The target is a DUF4129 domain-containing protein from Deinococcus.

Target sequence: RPALAFVRRRALPPDPALLALHDLSTRLRLPRGPGETPTAYAERAAAHSPQQAPLLRDIARRFNALRYGPQASPEELRQLQALVRQVRRTERT

Starting nanobody, numbered sequentially along the chain: DVQLVESGGGLVQAGGSLRLSCAASGFTFSNSLMYWGRQAPGKGREWVSGIDPGGGFTAYASSVKGRFTISRDNAKNTLYLQMNNLKPEDTALYYCVKLDDSDSPDYDSEEYYGYWGQGTQVTVSS

Structure prediction before any mutation:
């Protein structure tokens, strides 16, 4: 009777900006903290991965512009996604 | 064995409120992107609202923005949807979704996978 998610299924597309920010945290293996702003996260992530600091700060700036800027545009979203795809994954070794 | 159990649905008159809950288990809830979807009778599924693992970033479909509030309690492994000022067009089966985030998303193909609960029915009468 309780709903069980037994089978991995095709999901609806999540909000693209939310997905991009989540992808960033997954690539870095660095979860965002409760209430942590994108700017604060980027600074903490930069300390974790200093070689990528300018990229991480740019991602936070663009995410904030999408969230608080005049109209979110497909171009701004694509630019954010492209930057996130450039983030090098944190090594496991 | 991901488990998602929705509750809190029911019959309510237009203008009313309901609070939906989703109890989660079988995964690290605090690390997961979670969202609510809905499916009205005879229609396709619609994404409603999402929330990041830490709870700091939320997003809403335009049809519910300003009326619905998503939240999570990571200590209780529970996702919530507060629905206010309900309209007949909000009538649907509401289900929570855990995004499968084991791989990076493919933004070009838009192929996303996840785990769904069985849903809780919300019926809004005029």
């Amino acid at each position: 009777r309780p709903a069980l998610a037994f089978v991995r299924r095709r999901a609806l597309p999540p909000d693209p900006a939310l997905l991009a920010l989540h992808d960033l945290s997954t690539r870095l293996r660095l979860p965002r903290g409760p209430g942590e702003t994108p700017t604060a996260y980027a600074e903490r992530a930069a300390a974790h991965s200093p070689q990528q600091a300018p990229l991480l700060r740019d991602i936070a700036r663009r995410f904030n512009a999408l969230r608080y800027g005049p109209q979110a545009s497909p171009e701004e979203l694509r630019q954010l996604q492209a930057l996130v795809r450039q983030v090098r994954r944190t090594e496991r070794t | 064995d991901v488990q998602l159990v929705e509750s809190g649905g029911g019959l309510v008159q237009a203008g009313g409120s309901l609070r939906l809950s989703c109890a989660a288990s079988g995964f690290t809830f605090s690390n997961s992107l979670m969202y609510w979807g809905r499916q009205a009778p005879g229609k396709g599924r619609e994404w409603v609202s999402g929330i990041d693992p830490g709870g700091g970033f939320t997003a809403y479909a335009s049809s519910v923005k300003g009326r619905f509030t998503i939240s999570r309690d990571n200590a209780k492994n529970t996702l919530y949807l507060q629905m206010n000022n309900l309209k007949p067009e909000d009538t649907a089966l509401y289900y929570c979704v855990k995004l499968d985030d084991s791989d990076s998303p493919d933004y070009d193909s838009e192929e996303y996978y996840g785990y769904w609960g069985q849903g809780t029915q919300v019926t809004v009468s005029s």

All structures and outcomes here are computed, with effects on binding inferred from modelled complexes rather than measured.

The first variant, Phe57Ser with Tyr107Asp, underperforms the starting design in silico and cannot be docked reliably. In the start, CDR2's Phe57 lies against the target's Leu18, Phe63 and Arg67. CDR3's Tyr107 covers the target's Leu19, Gln81 and Arg85 and hydrogen-bonds to its Asp23. Small polar residues probably cannot replace that aromatic surface, and the start remains the incumbent.

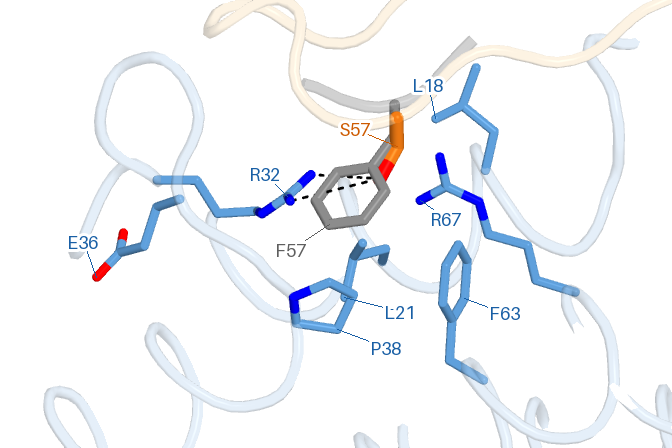
Phe57Ser near the target's Leu18, Phe63 and Arg67, with the old side chain gray, the new one orange and target residues blue. Only one of the repeated predictions is pictured each time, with dashes for its possible hydrogen bonds; the description keeps to bonds found in a majority of the models.

Gly50Val with Tyr113Phe outperforms the start in silico and becomes the incumbent. CDR2's Gly50 only grazes the target's Leu18, whereas valine rests on its Pro14, plausibly filling a nonpolar gap. In CDR3, Tyr113 lies along the target's Arg8, Arg9 and Arg10, while Phe113 meets its Phe6. The binder also repositions, so neither edit can take sole credit.

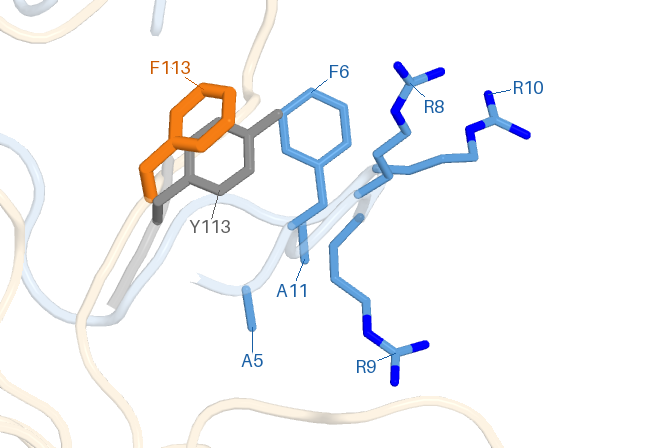
Tyr113Phe beside the target's Phe6, Arg8, Arg9 and Arg10.

Asp108Ser with Gly114His, both in CDR3, underperforms the incumbent. Serine gives up Asp108's salt bridge to the target's Arg85, and histidine merely brushes the target's strand from Ala5 to Val7. The binder's Val50 also leaves Pro14. The lost charge pair is a likely cost.

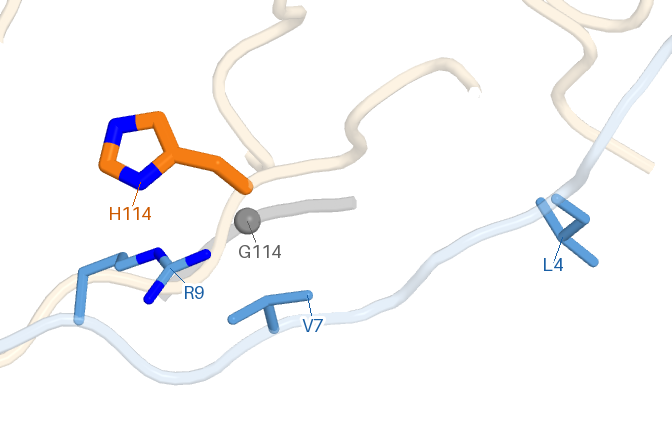
Gly114His near the target's Leu4, Val7 and Arg9.

Tyr107Lys with Asp108Asn underperforms by a wide margin. Tyr107's hydrogen bond to the target's Asp23 and its contact with Gln81 and Arg85 disappear, along with Asp108's salt bridge. The binder moves, and neither replacement finds a lasting partner. Making this loop more positive probably suits the arginine-rich surface poorly.

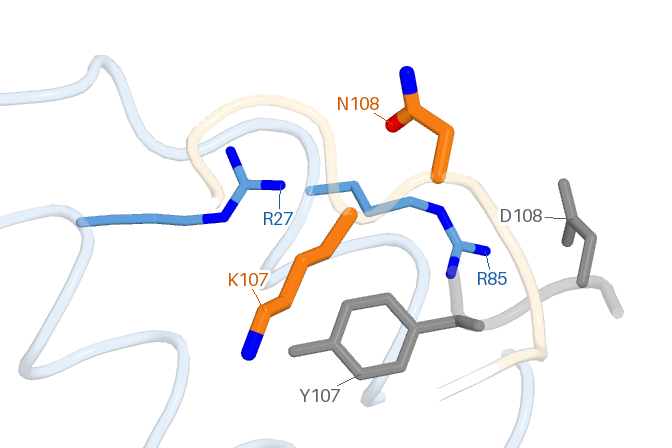
Tyr107Lys and Asp108Asn near the target's Arg27 and Arg85, with the old binder overlaid on the new pose.

Asn31Asp with Asp100Asn falls far below the incumbent and yields no dependable complex. CDR1's Asn31 touches the target's Pro31 in the incumbent, where CDR3's Asp100 has no stable partner. These sparse contacts do not explain so large a loss.

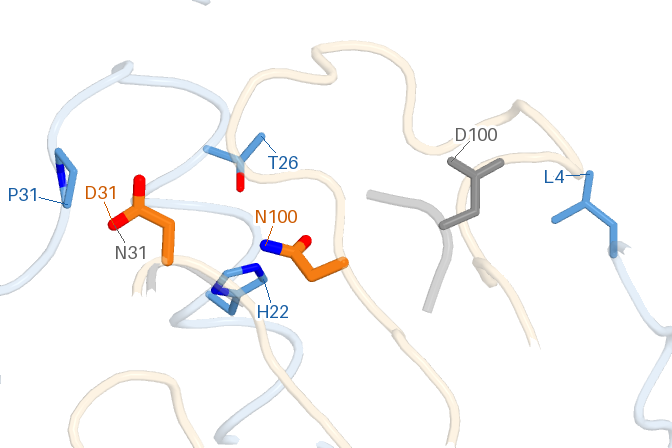
Asp100Asn and Asn31Asp overlaid on the earlier pose, with the target's Leu4, His22, Thr26 and Pro31.

The variant with Tyr107Asp and Glu110Asp underperforms. Tyr107's bond to the target's Asp23 is lost, as is the contact between CDR3's Glu110 and the target's Leu12. In an altered pose, both aspartates only skim the target's Arg85. Complementary charge alone appears to be no substitute for the tyrosine's fit.

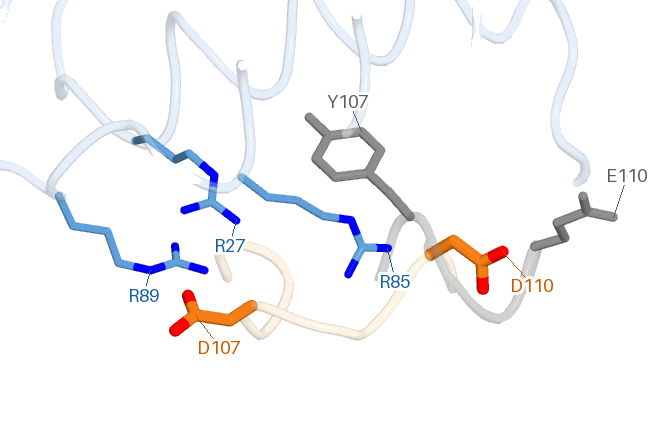
Tyr107Asp and Glu110Asp near the target's Arg27, Arg85 and Arg89, with the old binder overlaid on the new pose.

Ala59Asn with Glu110Gln outperforms the incumbent in silico and replaces it. CDR2's Asn59 keeps alanine's contact with the target's Asp15 and adds a hydrogen bond to it. Gln110 trades the target's Leu12 for a hydrogen bond to its Gln81. Both neutral amides find polar partners, and either may help, as may a salt bridge that appears between the binder's Asp100 and the target's Arg8.

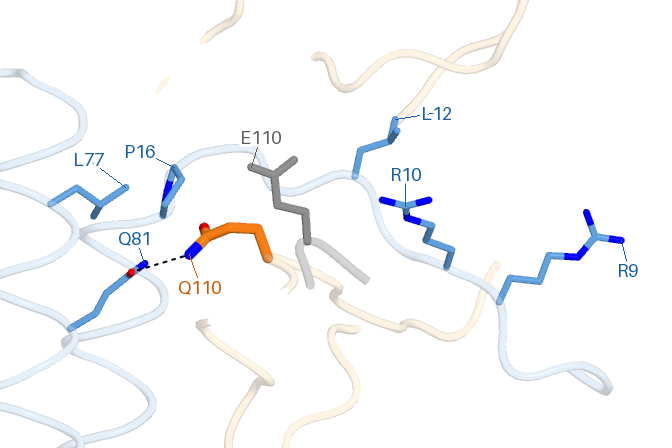
Glu110Gln with the target's Leu12 and Gln81.

Asn59Arg with Tyr107Arg underperforms heavily. The arginines replace hydrogen bonds with salt bridges, to the target's Asp15 and Asp23 respectively. However, Tyr107's contact with Gln81 and Arg85 goes, and the binder's Ser104 loses its bond to the target's Arg27. The new charge pairs seem not to repay the missing ring and the added positive charge near target arginines.

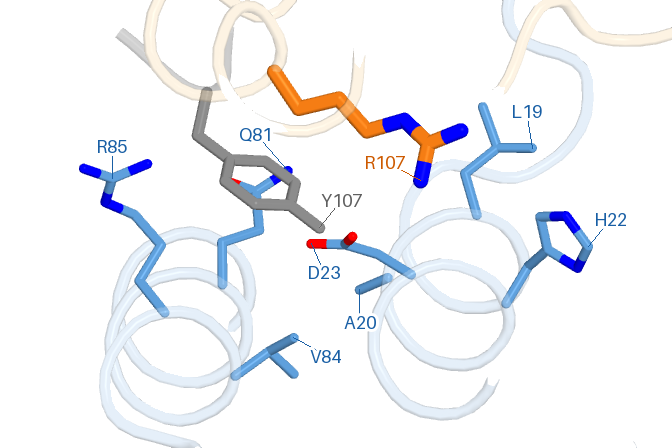
Tyr107Arg among the target's Leu19, Asp23, Gln81 and Arg85.

Leu99Tyr with Gly114Tyr outperforms in silico, and both CDR3 edits are carried forward. Leu99 touches the target's Leu19, while the larger tyrosine also reaches its His22. Tyr114 gives up glycine's backbone hydrogen bond to the target's Arg9 and lightly touches Ala5 to Val7, Pro13 and Leu19. As the binder resettles, its Arg45 no longer sits close to Arg9. Broader coverage of the helix and reduced repulsion are both plausible contributors.

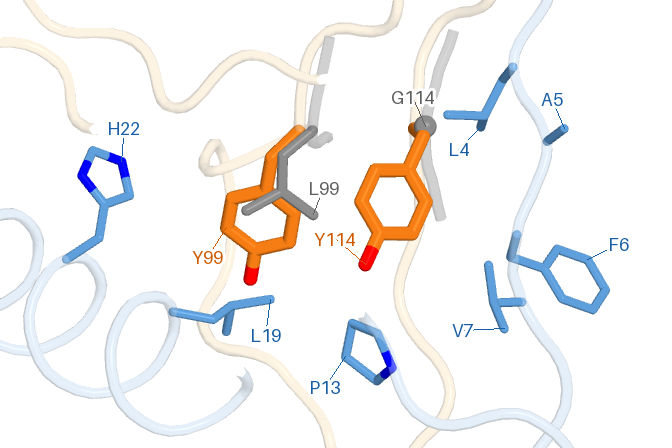
Gly114Tyr and Leu99Tyr with the target's Phe6, Pro13, Leu19 and His22.

Leu33Asp with Tyr114Ala drops far below the new incumbent, leaving the binder's placement uncertain. CDR1's Leu33 nestles against the target's Leu18, Leu19 and His22, a largely nonpolar site where burying a carboxylate should be costly. That seems the likelier cause, since Tyr114's contacts are light, but the edits are not separated.

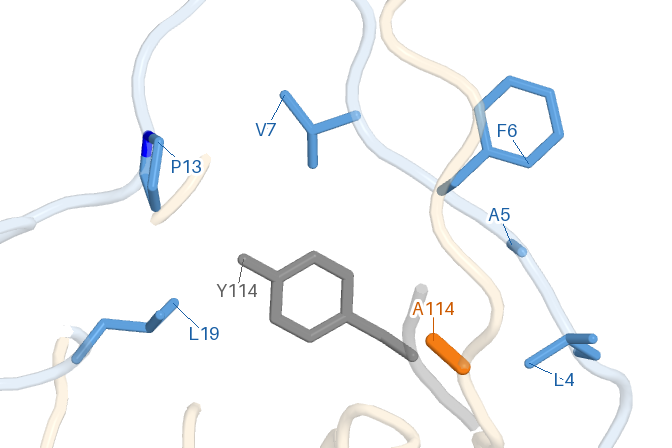
Tyr114Ala overlaid on the earlier pose, with the target's Phe6, Pro13 and Leu19.

Tyr99Asp with Pro105Ile underperforms markedly. Aspartate loses the ring's hold on the target's Leu19 and scarcely reaches His22. In CDR3, isoleucine adds Leu19 to proline's contact with the target's Asp23. Yet hydrogen bonds vanish nearby, from the binder's Asp101 to His22 and from its Ser104 to Asp23 and Arg89. Proline may hold the loop in the shape those bonds need.

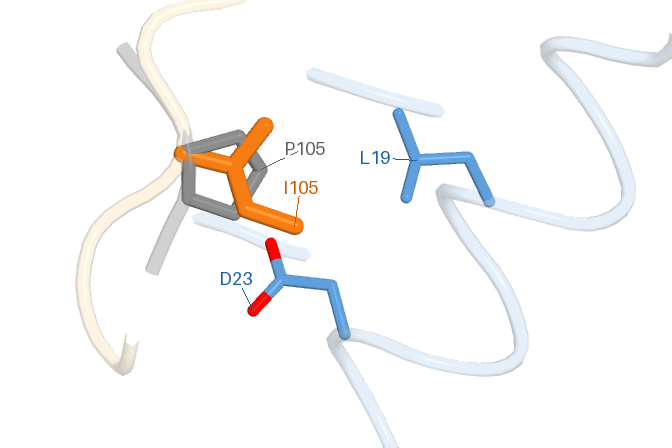
Pro105Ile against the target's Leu19 and Asp23.

Asn59Ser with Pro105Met also underperforms. The shorter serine still touches the target's Asp15 but no longer hydrogen-bonds to it, and methionine leaves Asp23 without settling elsewhere. The binder's Ser104 again loses its bonds to Asp23 and Arg89, and Asp108 parts from the target's Arg85. This fits a structural role for the proline.

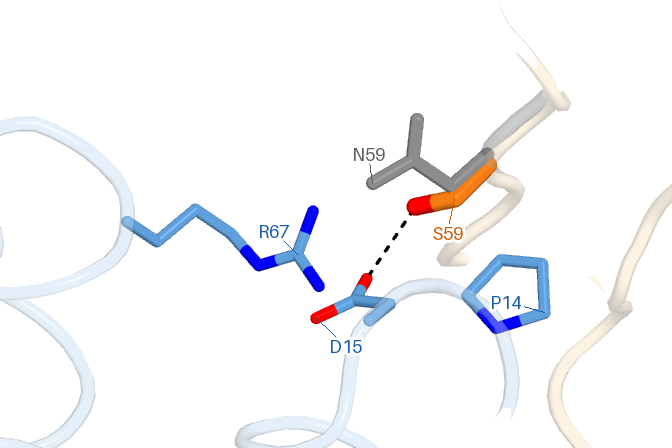
Asn59Ser near the target's Pro14, Asp15 and Arg67.

For Phe57Arg with Tyr107Val, the underperformance is severe and no credible binding mode emerges. The incumbent's Phe57 occupies a patch formed by the target's Leu18, Pro38, Phe63 and Arg67, where arginine would bring a like charge. Valine cannot supply Tyr107's hydrogen bond to the target's Asp23. Either loss could matter.

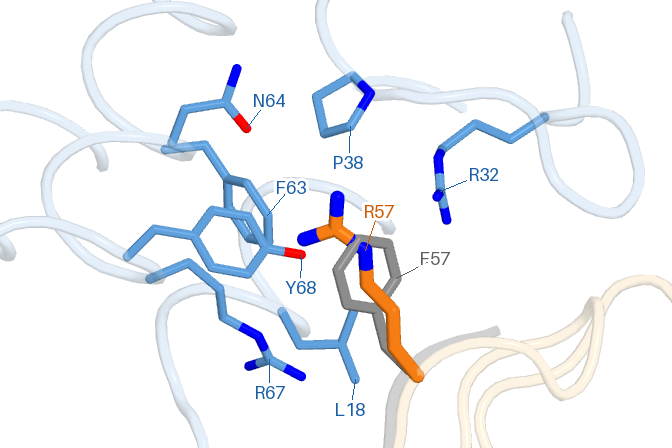
Phe57Arg overlaid on the earlier pose, with the target's Leu18, Pro38, Phe63 and Arg67.

Leu33Ile with Tyr114Phe underperforms the incumbent. Isoleucine touches the same target residues as leucine, and phenylalanine exchanges tyrosine's scattered light contacts for firmer contact with the target's Pro13. Elsewhere, the binder's Asn59 loses Asp15 and its Ser104 loses the bond to Asp23. The local contacts do not explain why these conservative edits have such effects.

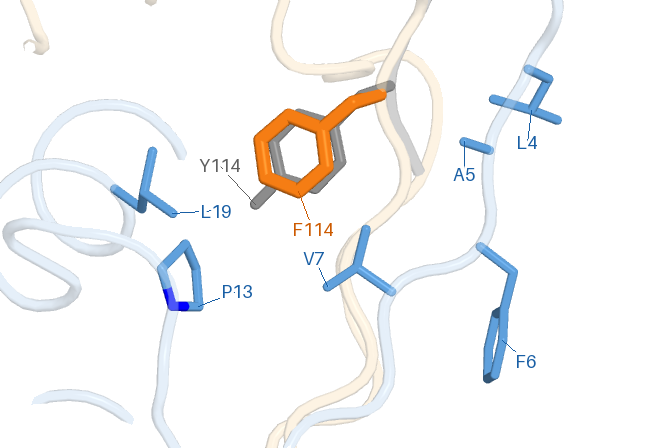
Tyr114Phe near the target's Phe6, Val7, Pro13 and Leu19.

Phe57Ser with Pro105Phe trails the incumbent by a long way. Serine keeps the target's Leu18 but vacates Pro38, Phe63 and Arg67, and the binder's Thr58 loses its backbone hydrogen bond to Arg67. Phe105 forms no persistent contact in place of proline's with Asp23, and Ser104 once more lets go of Asp23 and Arg89. Both regions appear weakened.

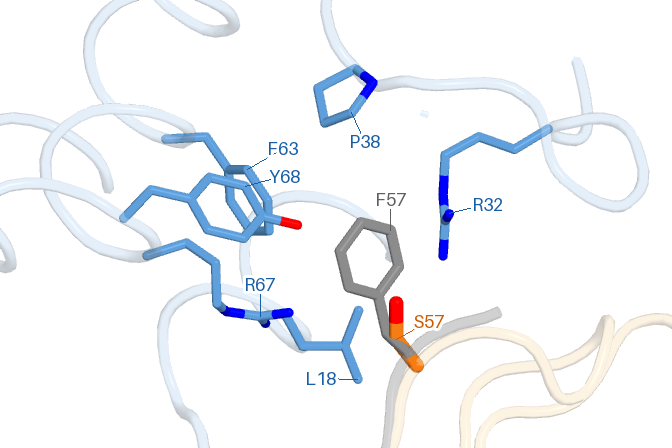
Phe57Ser with the target's Leu18, Pro38, Phe63 and Arg67.

Leu33Tyr with Asp101Val greatly underperforms and gives no trustworthy complex. Leu33 and CDR3's Asp101 both touch the target's His22 in the incumbent, the aspartate through a hydrogen bond. Valine's side chain cannot make that bond, and tyrosine may be too bulky for leucine's place beside the target's Leu18 and Leu19.

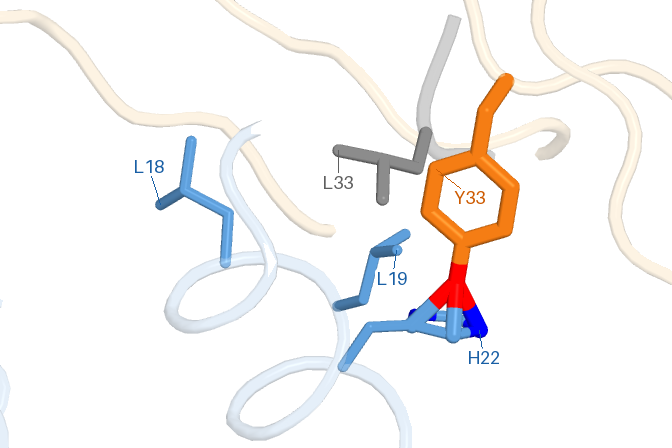
Leu33Tyr with the target's Leu18, Leu19 and His22.

Val50Asp with Tyr112Trp underperforms sharply. Valine's nonpolar contact with the target's Pro14 and Leu18 gives way to a carboxylate close to its Asp15. CDR3's Trp112 keeps tyrosine's contact with the target's Leu19 and adds Leu12 and Pro13, but the binder is displaced and Asn59 draws back from Asp15. Repulsion probably outweighs the extra aromatic surface.

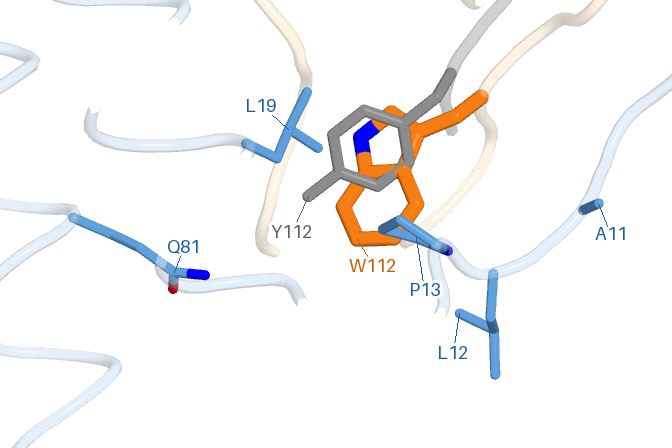
Tyr112Trp against the target's Leu12, Pro13 and Leu19.

Leu33Tyr with Asp52Glu underperforms by a large margin, with no convincing docked arrangement. In the incumbent, CDR2's Asp52 touches the target's Leu18 and forms a salt bridge with its Arg32. Glutamate keeps the charge but may overreach. This second poor result with Tyr33 suggests crowding at the helix, though that edit never appears alone.

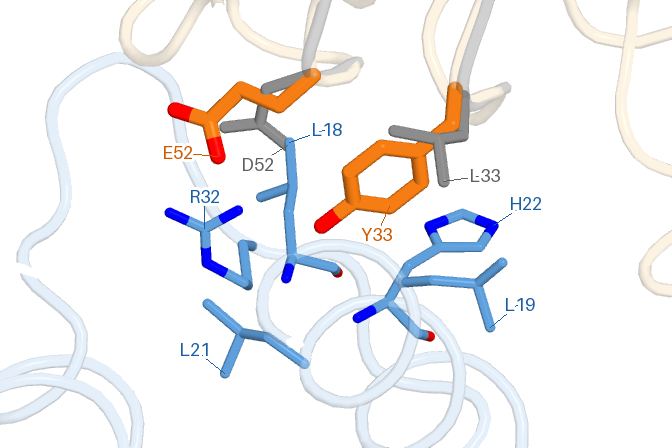
Leu33Tyr and Asp52Glu overlaid on the earlier pose, with the target's Leu18, Leu19, His22 and Arg32.

The best design overall carries Gly50Val, Ala59Asn, Leu99Tyr, Glu110Gln, Tyr113Phe and Gly114Tyr. It far outperforms the start in silico, with moderate confidence in its predicted interface.

Final sequence: DVQLVESGGGLVQAGGSLRLSCAASGFTFSNSLMYWGRQAPGKGREWVSVIDPGGGFTNYASSVKGRFTISRDNAKNTLYLQMNNLKPEDTALYYCVKYDDSDSPDYDSQEYFYYWGQGTQVTVSS

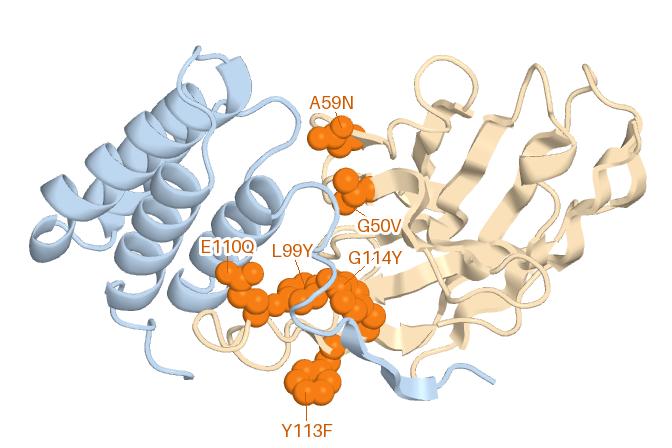
The final complex, with the target pale blue, the binder pale orange and side chains that differ from the start as orange spheres.

Because the edits come in pairs, the preference at any one position is an inference. The predictions favor close-fitting nonpolar and aromatic cover over the target's Pro14, Leu18, Leu19 and His22. On the binder, that means leucine at 33, valine at 50 and tyrosine at 99, with phenylalanine at 57 extending to the target's Pro38, Phe63 and Arg67.

Around this core, they favor specific polar pairings: the binder's Asn59 with the target's Asp15, Asp52 with Arg32, Asp101 with His22, and Asp108 with Arg85. The target's Asp23 is best served by Tyr107 and Ser104, with Pro105 apparently shaping the loop. Rings at binder positions 113 and 115 cover the target's Phe6 and Leu4.

The predictions disfavor aspartate at binder positions 33, 50 and 99, a bulky ring at 33, and replacing Phe57, Pro105 or Tyr107, even when the substitute offers a salt bridge.